Researcher: The target is a MobA/VirD2-like nuclease domain-containing protein from Labrenzia sp. OB1.

Target sequence: MIAKKTALKRSSGAKALAKYIAAAKEKGEKLDQFWLSNCKAGDRLEALDTAIAEVRATQGMNQRSKADPNYHLVVSFAEGEKPDTDVLKDIELEFAKALGLEDHQRVVGTHTNTENFHMHIQFNLLHPEIFRMHTLTRLLGHFRHFPGSPAFSLK

Starting minibinder, 87 residues: GPHRYIASVMAFSGGEDSARELREYLRTLIREVRAAIASDPPPSPDRVAHLKASRHAGKAYLPYISEEDQPAAERLLARAKALLRRL

In silico complex, binder last:
Amino acid sequence: MIAKKTALKRSSGAKALAKYIAAAKEKGEKLDQFWLSNCKAGDRLEALDTAIAEVRATQGMNQRSKADPNYHLVVSFAEGEKPDTDVLKDIELEFAKALGLEDHQRVVGTHTNTENFHMHIQFNLLHPEIFRMHTLTRLLGHFRHFPGSPAFSLK
Amino acid sequence: GPHRYIASVMAFSGGEDSARELREYLRTLIREVRAAIASDPPPSPDRVAHLKASRHAGKAYLPYISEEDQPAAERLLARAKALLRRL
Repeated sequence: MIAKKTALKRSSGAKALAKYIAAAKEKGEKLDQFWLSNCKAGDRLEALDTAIAEVRATQGMNQRSKADPNYHLVVSFAEGEKPDTDVLKDIELEFAKALGLEDHQRVVGTHTNTENFHMHIQFNLLHPEIFRMHTLTRLLGHFRHFPGSPAFSLK
Repeated sequence: GPHRYIASVMAFSGGEDSARELREYLRTLIREVRAAIASDPPPSPDRVAHLKASRHAGKAYLPYISEEDQPAAERLLARAKALLRRL
């Protein structure tokens, strides 16, 4: 079943990814916190459907790149660690800054009721004012698939 | 003083086969856990916590790949879990 091999459709996948983040429907998981960054629709869960439309409208302004404009980070905390909401927002912003996506639209959800607390971040790689696809190749070389990433520390 | 959190980060580009990316991530994790098992001196507690969080990042991504591809990733997750118990 080829259609089921790709759980998310990449080029039109902004809705599917955002819905997965917001629903937290996997066995034993619950949505803990949810927010939207840089969305004119709003910053909370009730704005989600409008924000998805906004993100897709921004991505529809893409005239050049064929690459999937959705980028997904999973931040998984060590057992027993659950930062409060203000710290989680700071962590999300720090990742956005490090990736060069501070001005980009983001969908953020944290999940509980697993063995570990984790945060999902969906970035829109298309800039909301310039409508240019952001290139991540340098930073991806340091974050992409290395499970031994340095411990994350906030000051 | 500043509060320190131990976390692992997994990232997936939207232009690639996500199931292949997850399997490559988990194979890399398994190699690193094996290296940690063999290391002298033994890995630090922070390193062990990082490796465990890395497995959970992979597990948290599992629902975003197709159901057909999930069994292969689940086998790698189970293998990583078994190796991590040796640390």

Where is the site?

Modeller: It centres on the target strand running from Asn70 to Phe77, with neighbouring helices and loops. All structures and binding effects here are predicted, not measured.

Researcher: In what direction, if any, would E21D, Y64G and E67L move binding?

Modeller: Downward, by prediction. Binder Tyr64 rests against target Leu17, Tyr20, His72 and His120. Glycine removes that ring and may loosen the helix. The binder shifts position, with its Asp21 pairing with target Arg56.

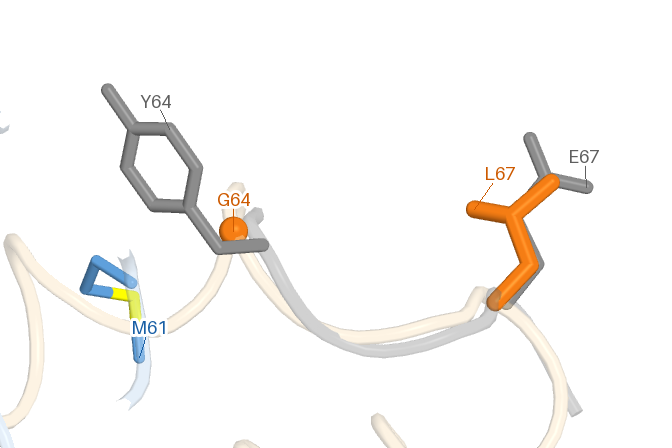
Y64G and E67L near target Met61, with the old binder overlaid on the new pose (old side chains gray, new orange, target residues blue). These views use one predicted model apiece and draw its polar contacts as dashes; the text follows the consensus of the predictions, so the two can differ.

Researcher: With D17N and E67Q, is binding better or worse than in the parent sequence?

Modeller: It is predicted to be about the same. Neither position steadily touches the target, before or after, so these charges seem dispensable. The parent sequence stays.

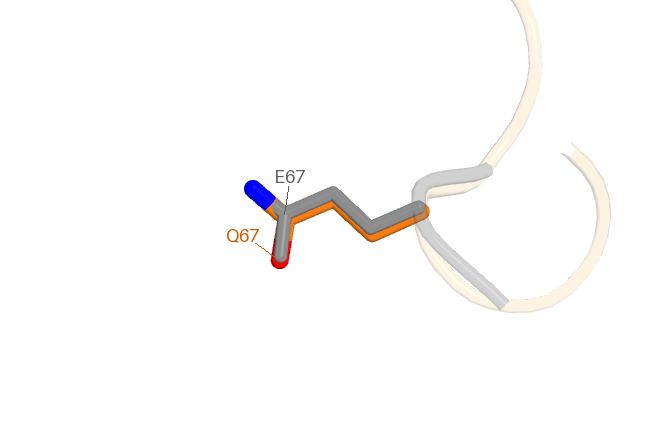
E67Q, with no target residue close enough to draw.

Researcher: Tell me whether R4F and Y5A affect binding.

Modeller: They seem to: modelled binding weakens. Binder Tyr5 nestles among target Phe77, Glu81, Pro83 and Val87, a patch alanine probably cannot fill. Both substituted positions lose contact, and the pose changes.

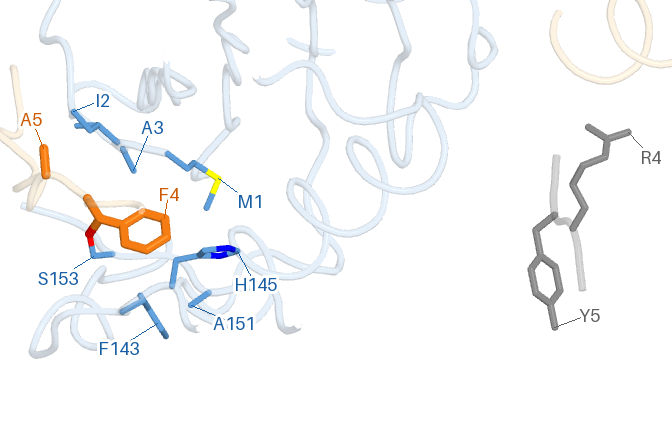
Y5A and R4F, with the old binder overlaid on the new pose, near target Met1, Phe143 and Ala151.

Researcher: Would M10W, H50N and H56Q mature affinity, erode it or leave it flat?

Modeller: They erode predicted affinity severely. In the parent sequence, binder Met10 pairs backbones with target Val74, while the histidines hydrogen-bond to target Ser149 and Glu115. No reliable complex emerges afterward, so the cause is unresolved.

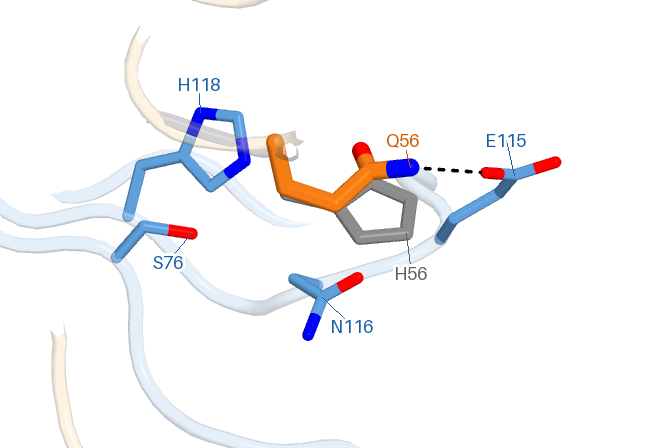
H56Q beside target Ser76, Glu115, Asn116 and His118.

Researcher: Is the effect of A11L and I65P on affinity positive, negative or null?

Modeller: Strongly negative in the prediction, and the binder cannot be placed with confidence. Leucine may crowd target Tyr71, where binder Ala11 sits, or proline may distort a binder loop.

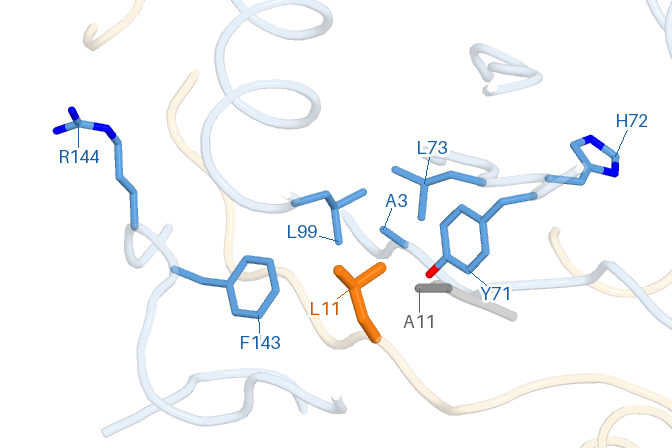
A11L among target Tyr71, His72 and Leu73.

Researcher: Which way, if any, would E24D and H56Q move binding?

Modeller: Upward, as computed, and this design becomes the parent sequence. Binder Gln56, like histidine, hydrogen-bonds to target Glu115 and lies against Asn116. Binder position 24 still makes no lasting contact, so the contacts don't explain the gain.

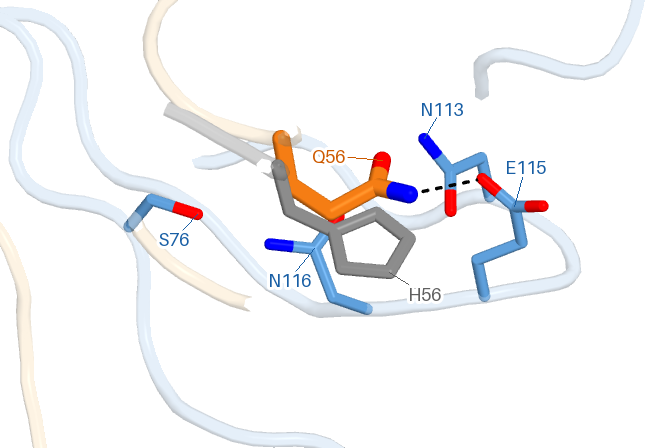
H56Q beside target Asn113, Glu115 and Asn116.

Researcher: Does the design with D24E and H50A bind better or worse than that parent sequence?

Modeller: Worse, by prediction. Binder His50 now leans on target Phe146, Pro147 and Ser149, whereas alanine reaches only Gly148. Covering less of that loop may hurt, though reversing E24D could also matter.

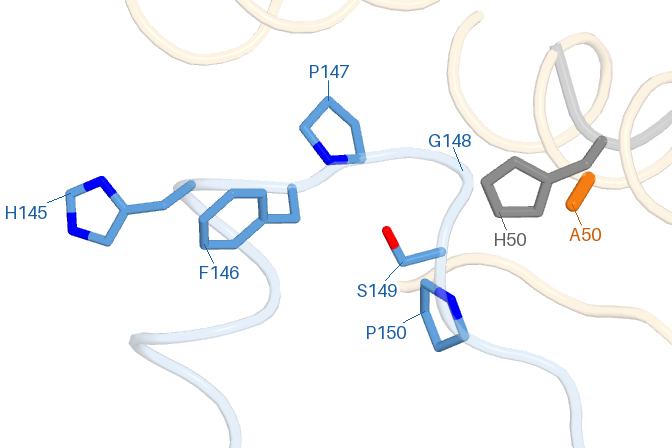
H50A against the target loop from His145 to Pro150.

Researcher: Tell me whether F12G, S13F and K59A affect binding.

Modeller: Apparently so: predicted binding weakens. Binder Phe12's backbone bond to target His72 disappears, as does binder Lys59's salt bridge to target Glu115. Flexible glycine may fray the strand. The binder settles differently, its Phe13 meeting target Gln63.

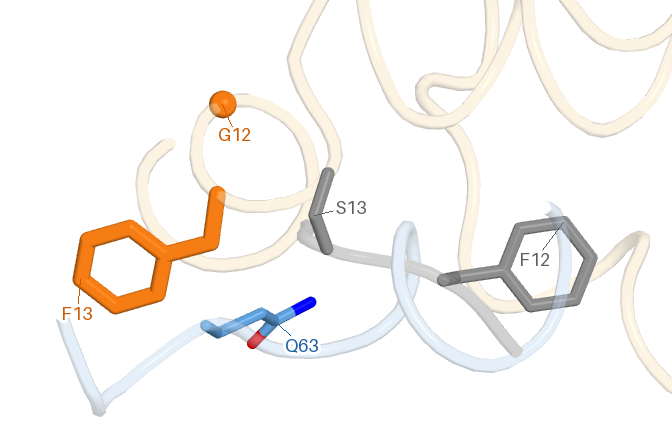
F12G and S13F near target Gln63, with the old binder overlaid on the new pose.

Researcher: Would F12I, A53N and Y61D count as affinity-maturing?

Modeller: No, computed affinity erodes. Binder Ile12 retains the backbone pairing, while Asn53 exchanges a backbone bond to target Ser76 for packing along Ser76 to Ala78. Binder Asp61 hydrogen-bonds to target His72, perhaps a poor trade for tyrosine's ring covering His72 and Val74.

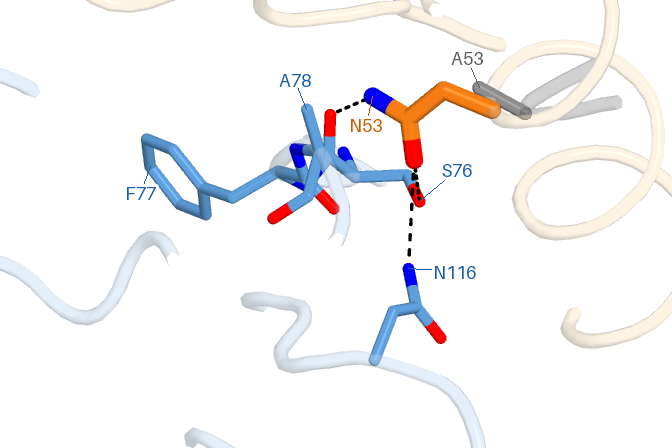
A53N beside target Ser76, Phe77 and Ala78.

Researcher: Is the effect of Y5L and T28M positive, negative or null?

Modeller: Negative for predicted affinity. Binder Leu5 keeps target Pro83 and reaches Leu154, but loses Phe77, Glu81 and Val87, suggesting that this patch prefers a broad ring. Binder Met28 adds contact with target His145 and Pro147 without rescuing the design.

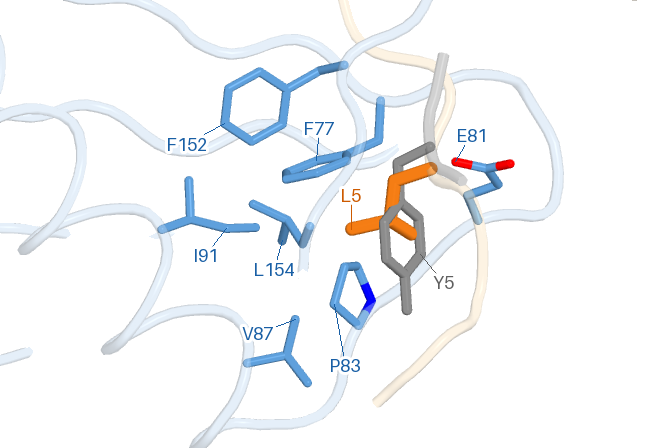
Y5L among target Phe77, Pro83, Val87 and Leu154.

Researcher: In what direction would E16A, T28D and R47M move binding?

Modeller: Predicted binding stays put, and so does the parent sequence. These positions are peripheral: binder Arg47 only grazes target Pro147, binder Asp28 brushes target Arg144, and binder Ala16 and Met47 find no steady partner.

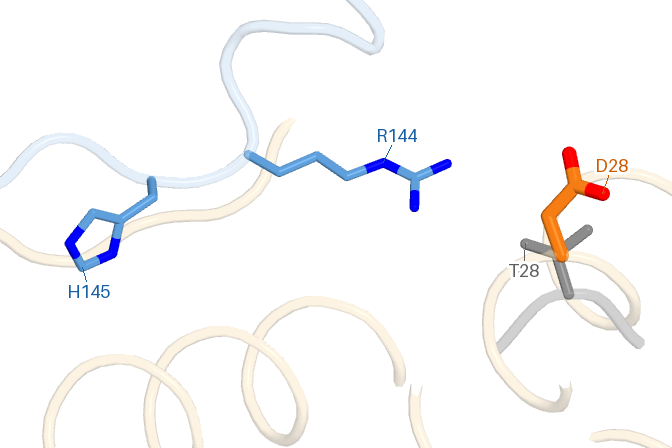
T28D near target Arg144 and His145.

Researcher: Is binding better or worse after I6L and P63Y?

Modeller: Worse, as modelled. Binder Leu6 preserves the bonds to target Ala78 and Glu81, and binder Tyr63 adds target Tyr20 to proline's contact with Glu26. However, binder Gln56 and Tyr64 lose target Glu115 and His72 respectively, perhaps because their helix adjusts.

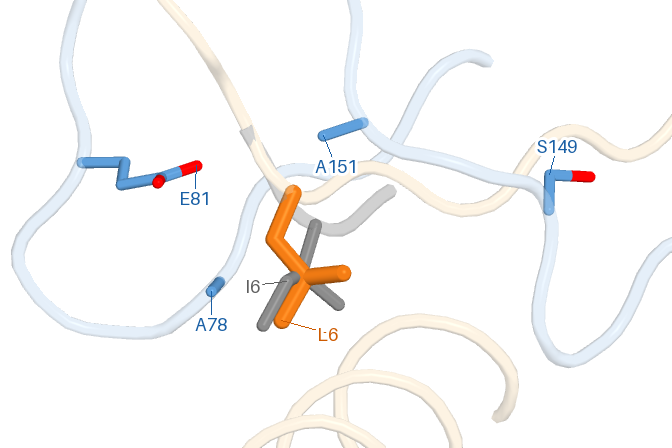
I6L beside target Ala78 and Glu81.

Researcher: Tell me whether A7V, E21S and Y61D affect binding.

Modeller: They seem to: predicted binding weakens greatly. Binder Val7 extends alanine's contact with target Phe77 to Val75 and Phe152, and binder Ser21 bonds to target Arg144. Binder position 61 abandons target His72 and Val74 for a salt bridge with Arg10. Both designs containing Y61D suffer, although neither isolates it.

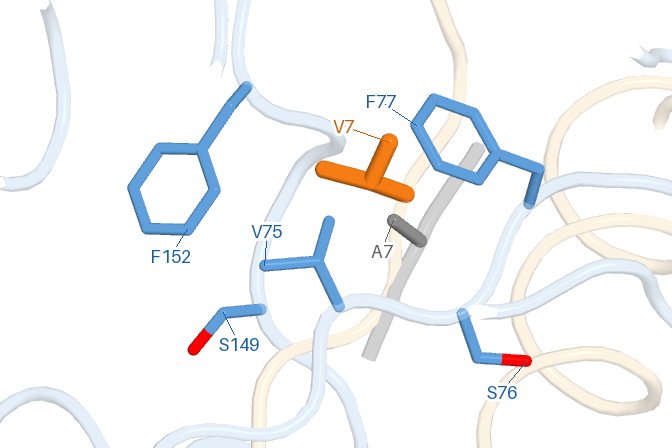
A7V among target Val75, Phe77 and Phe152.

Researcher: Would F12Y, E16R and A57E be considered affinity-maturing?

Modeller: No, expected affinity falls sharply, leaving no trustworthy pose to interpret. Binder Ala57 lies just beside target Val74 and Ser76, so glutamate might bury a charge there, but the other substitutions could contribute.

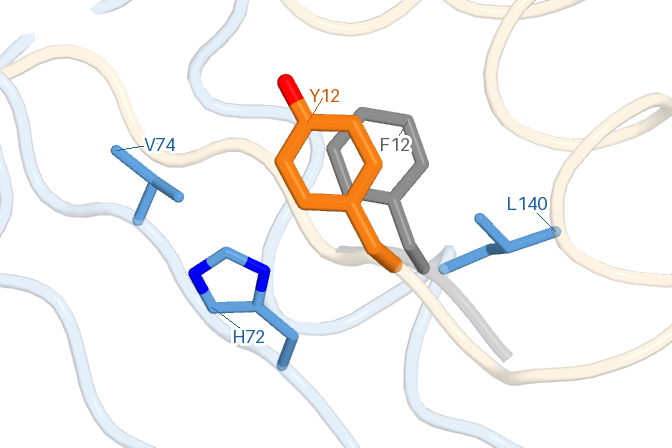
F12Y near target His72, Val74 and Leu140.

Researcher: Is the effect of P2S, A7L and S13T positive, negative or null?

Modeller: Negative for computed affinity. Binder Ser2 largely loses proline's contact with target Lys155, and binder position 13 remains marginal. Binder Leu7, like valine, touches target Val75, Phe77 and Phe152, so more contact need not mean a better fit.

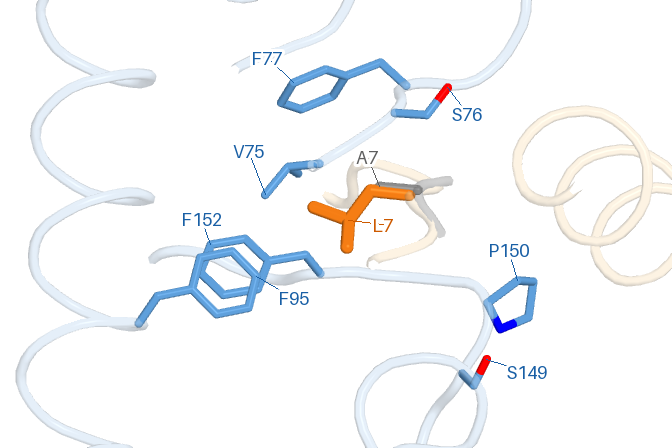
A7L among target Val75, Phe77, Phe95 and Phe152.

Researcher: Which way, if any, would I6V, Y25H and R34E move binding?

Modeller: Sharply upward in the prediction, making this the parent sequence. Binder Val6 keeps isoleucine's contacts with target Ala78 and Glu81, and binder Ala53 gains packing against target Ser76. Binder His25 loses tyrosine's faint touch on target Arg144, and binder position 34 stays uninvolved. These modest changes don't explain so large a gain.

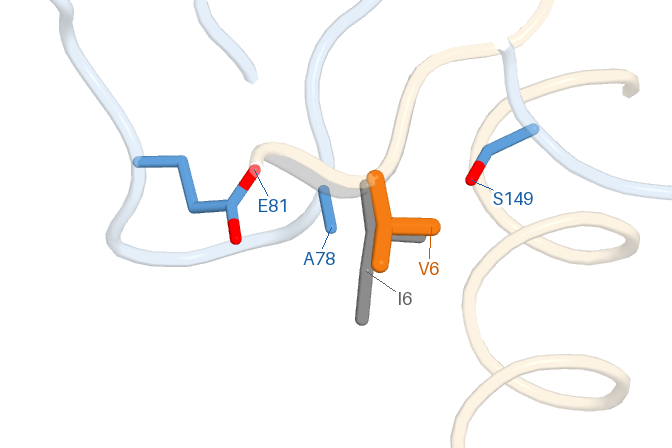
I6V beside target Ala78, Glu81 and Ser149.

Researcher: Which design is best overall?

Modeller: The one carrying I6V, E24D, Y25H, R34E and H56Q, predicted to bind far better than the start.

Final sequence: GPHRYVASVMAFSGGEDSARELRDHLRTLIREVEAAIASDPPPSPDRVAHLKASRQAGKAYLPYISEEDQPAAERLLARAKALLRRL

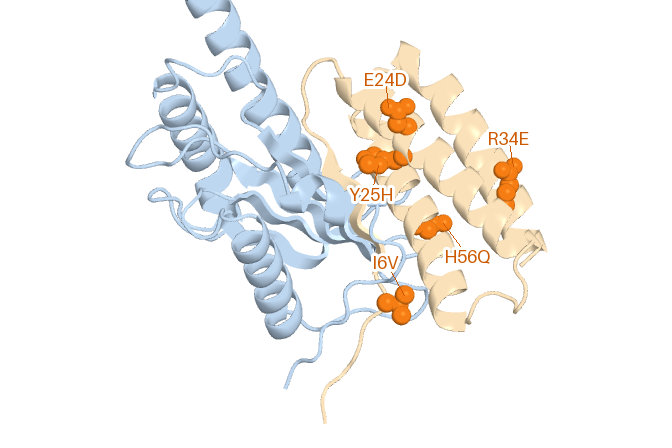
The final complex, target pale blue and binder pale orange, with side chains that differ from the start as orange spheres.

Researcher: What does this target want from a binder?

Modeller: The predictions favor an extended segment in which binder Val6, Ser8, Met10 and Phe12 pair backbones with target Ala78, Ser76, Val74 and His72. Between them, the best binder keeps small Ala7 and Ala11 and hydrophobic Val9.

They also favor rings around that segment: binder Tyr5 on target Phe77 and Pro83, binder His50 on the target's Pro147 loop, and binder Tyr61 and Tyr64 around target His72. Binder Gln56 and Lys59 offer target Glu115 a hydrogen bond and a positive charge.

Designs that remove those rings, put glycine in the strand or enlarge the interface alanines fare worse in prediction. Because the substitutions come in groups, each positional preference remains an inference.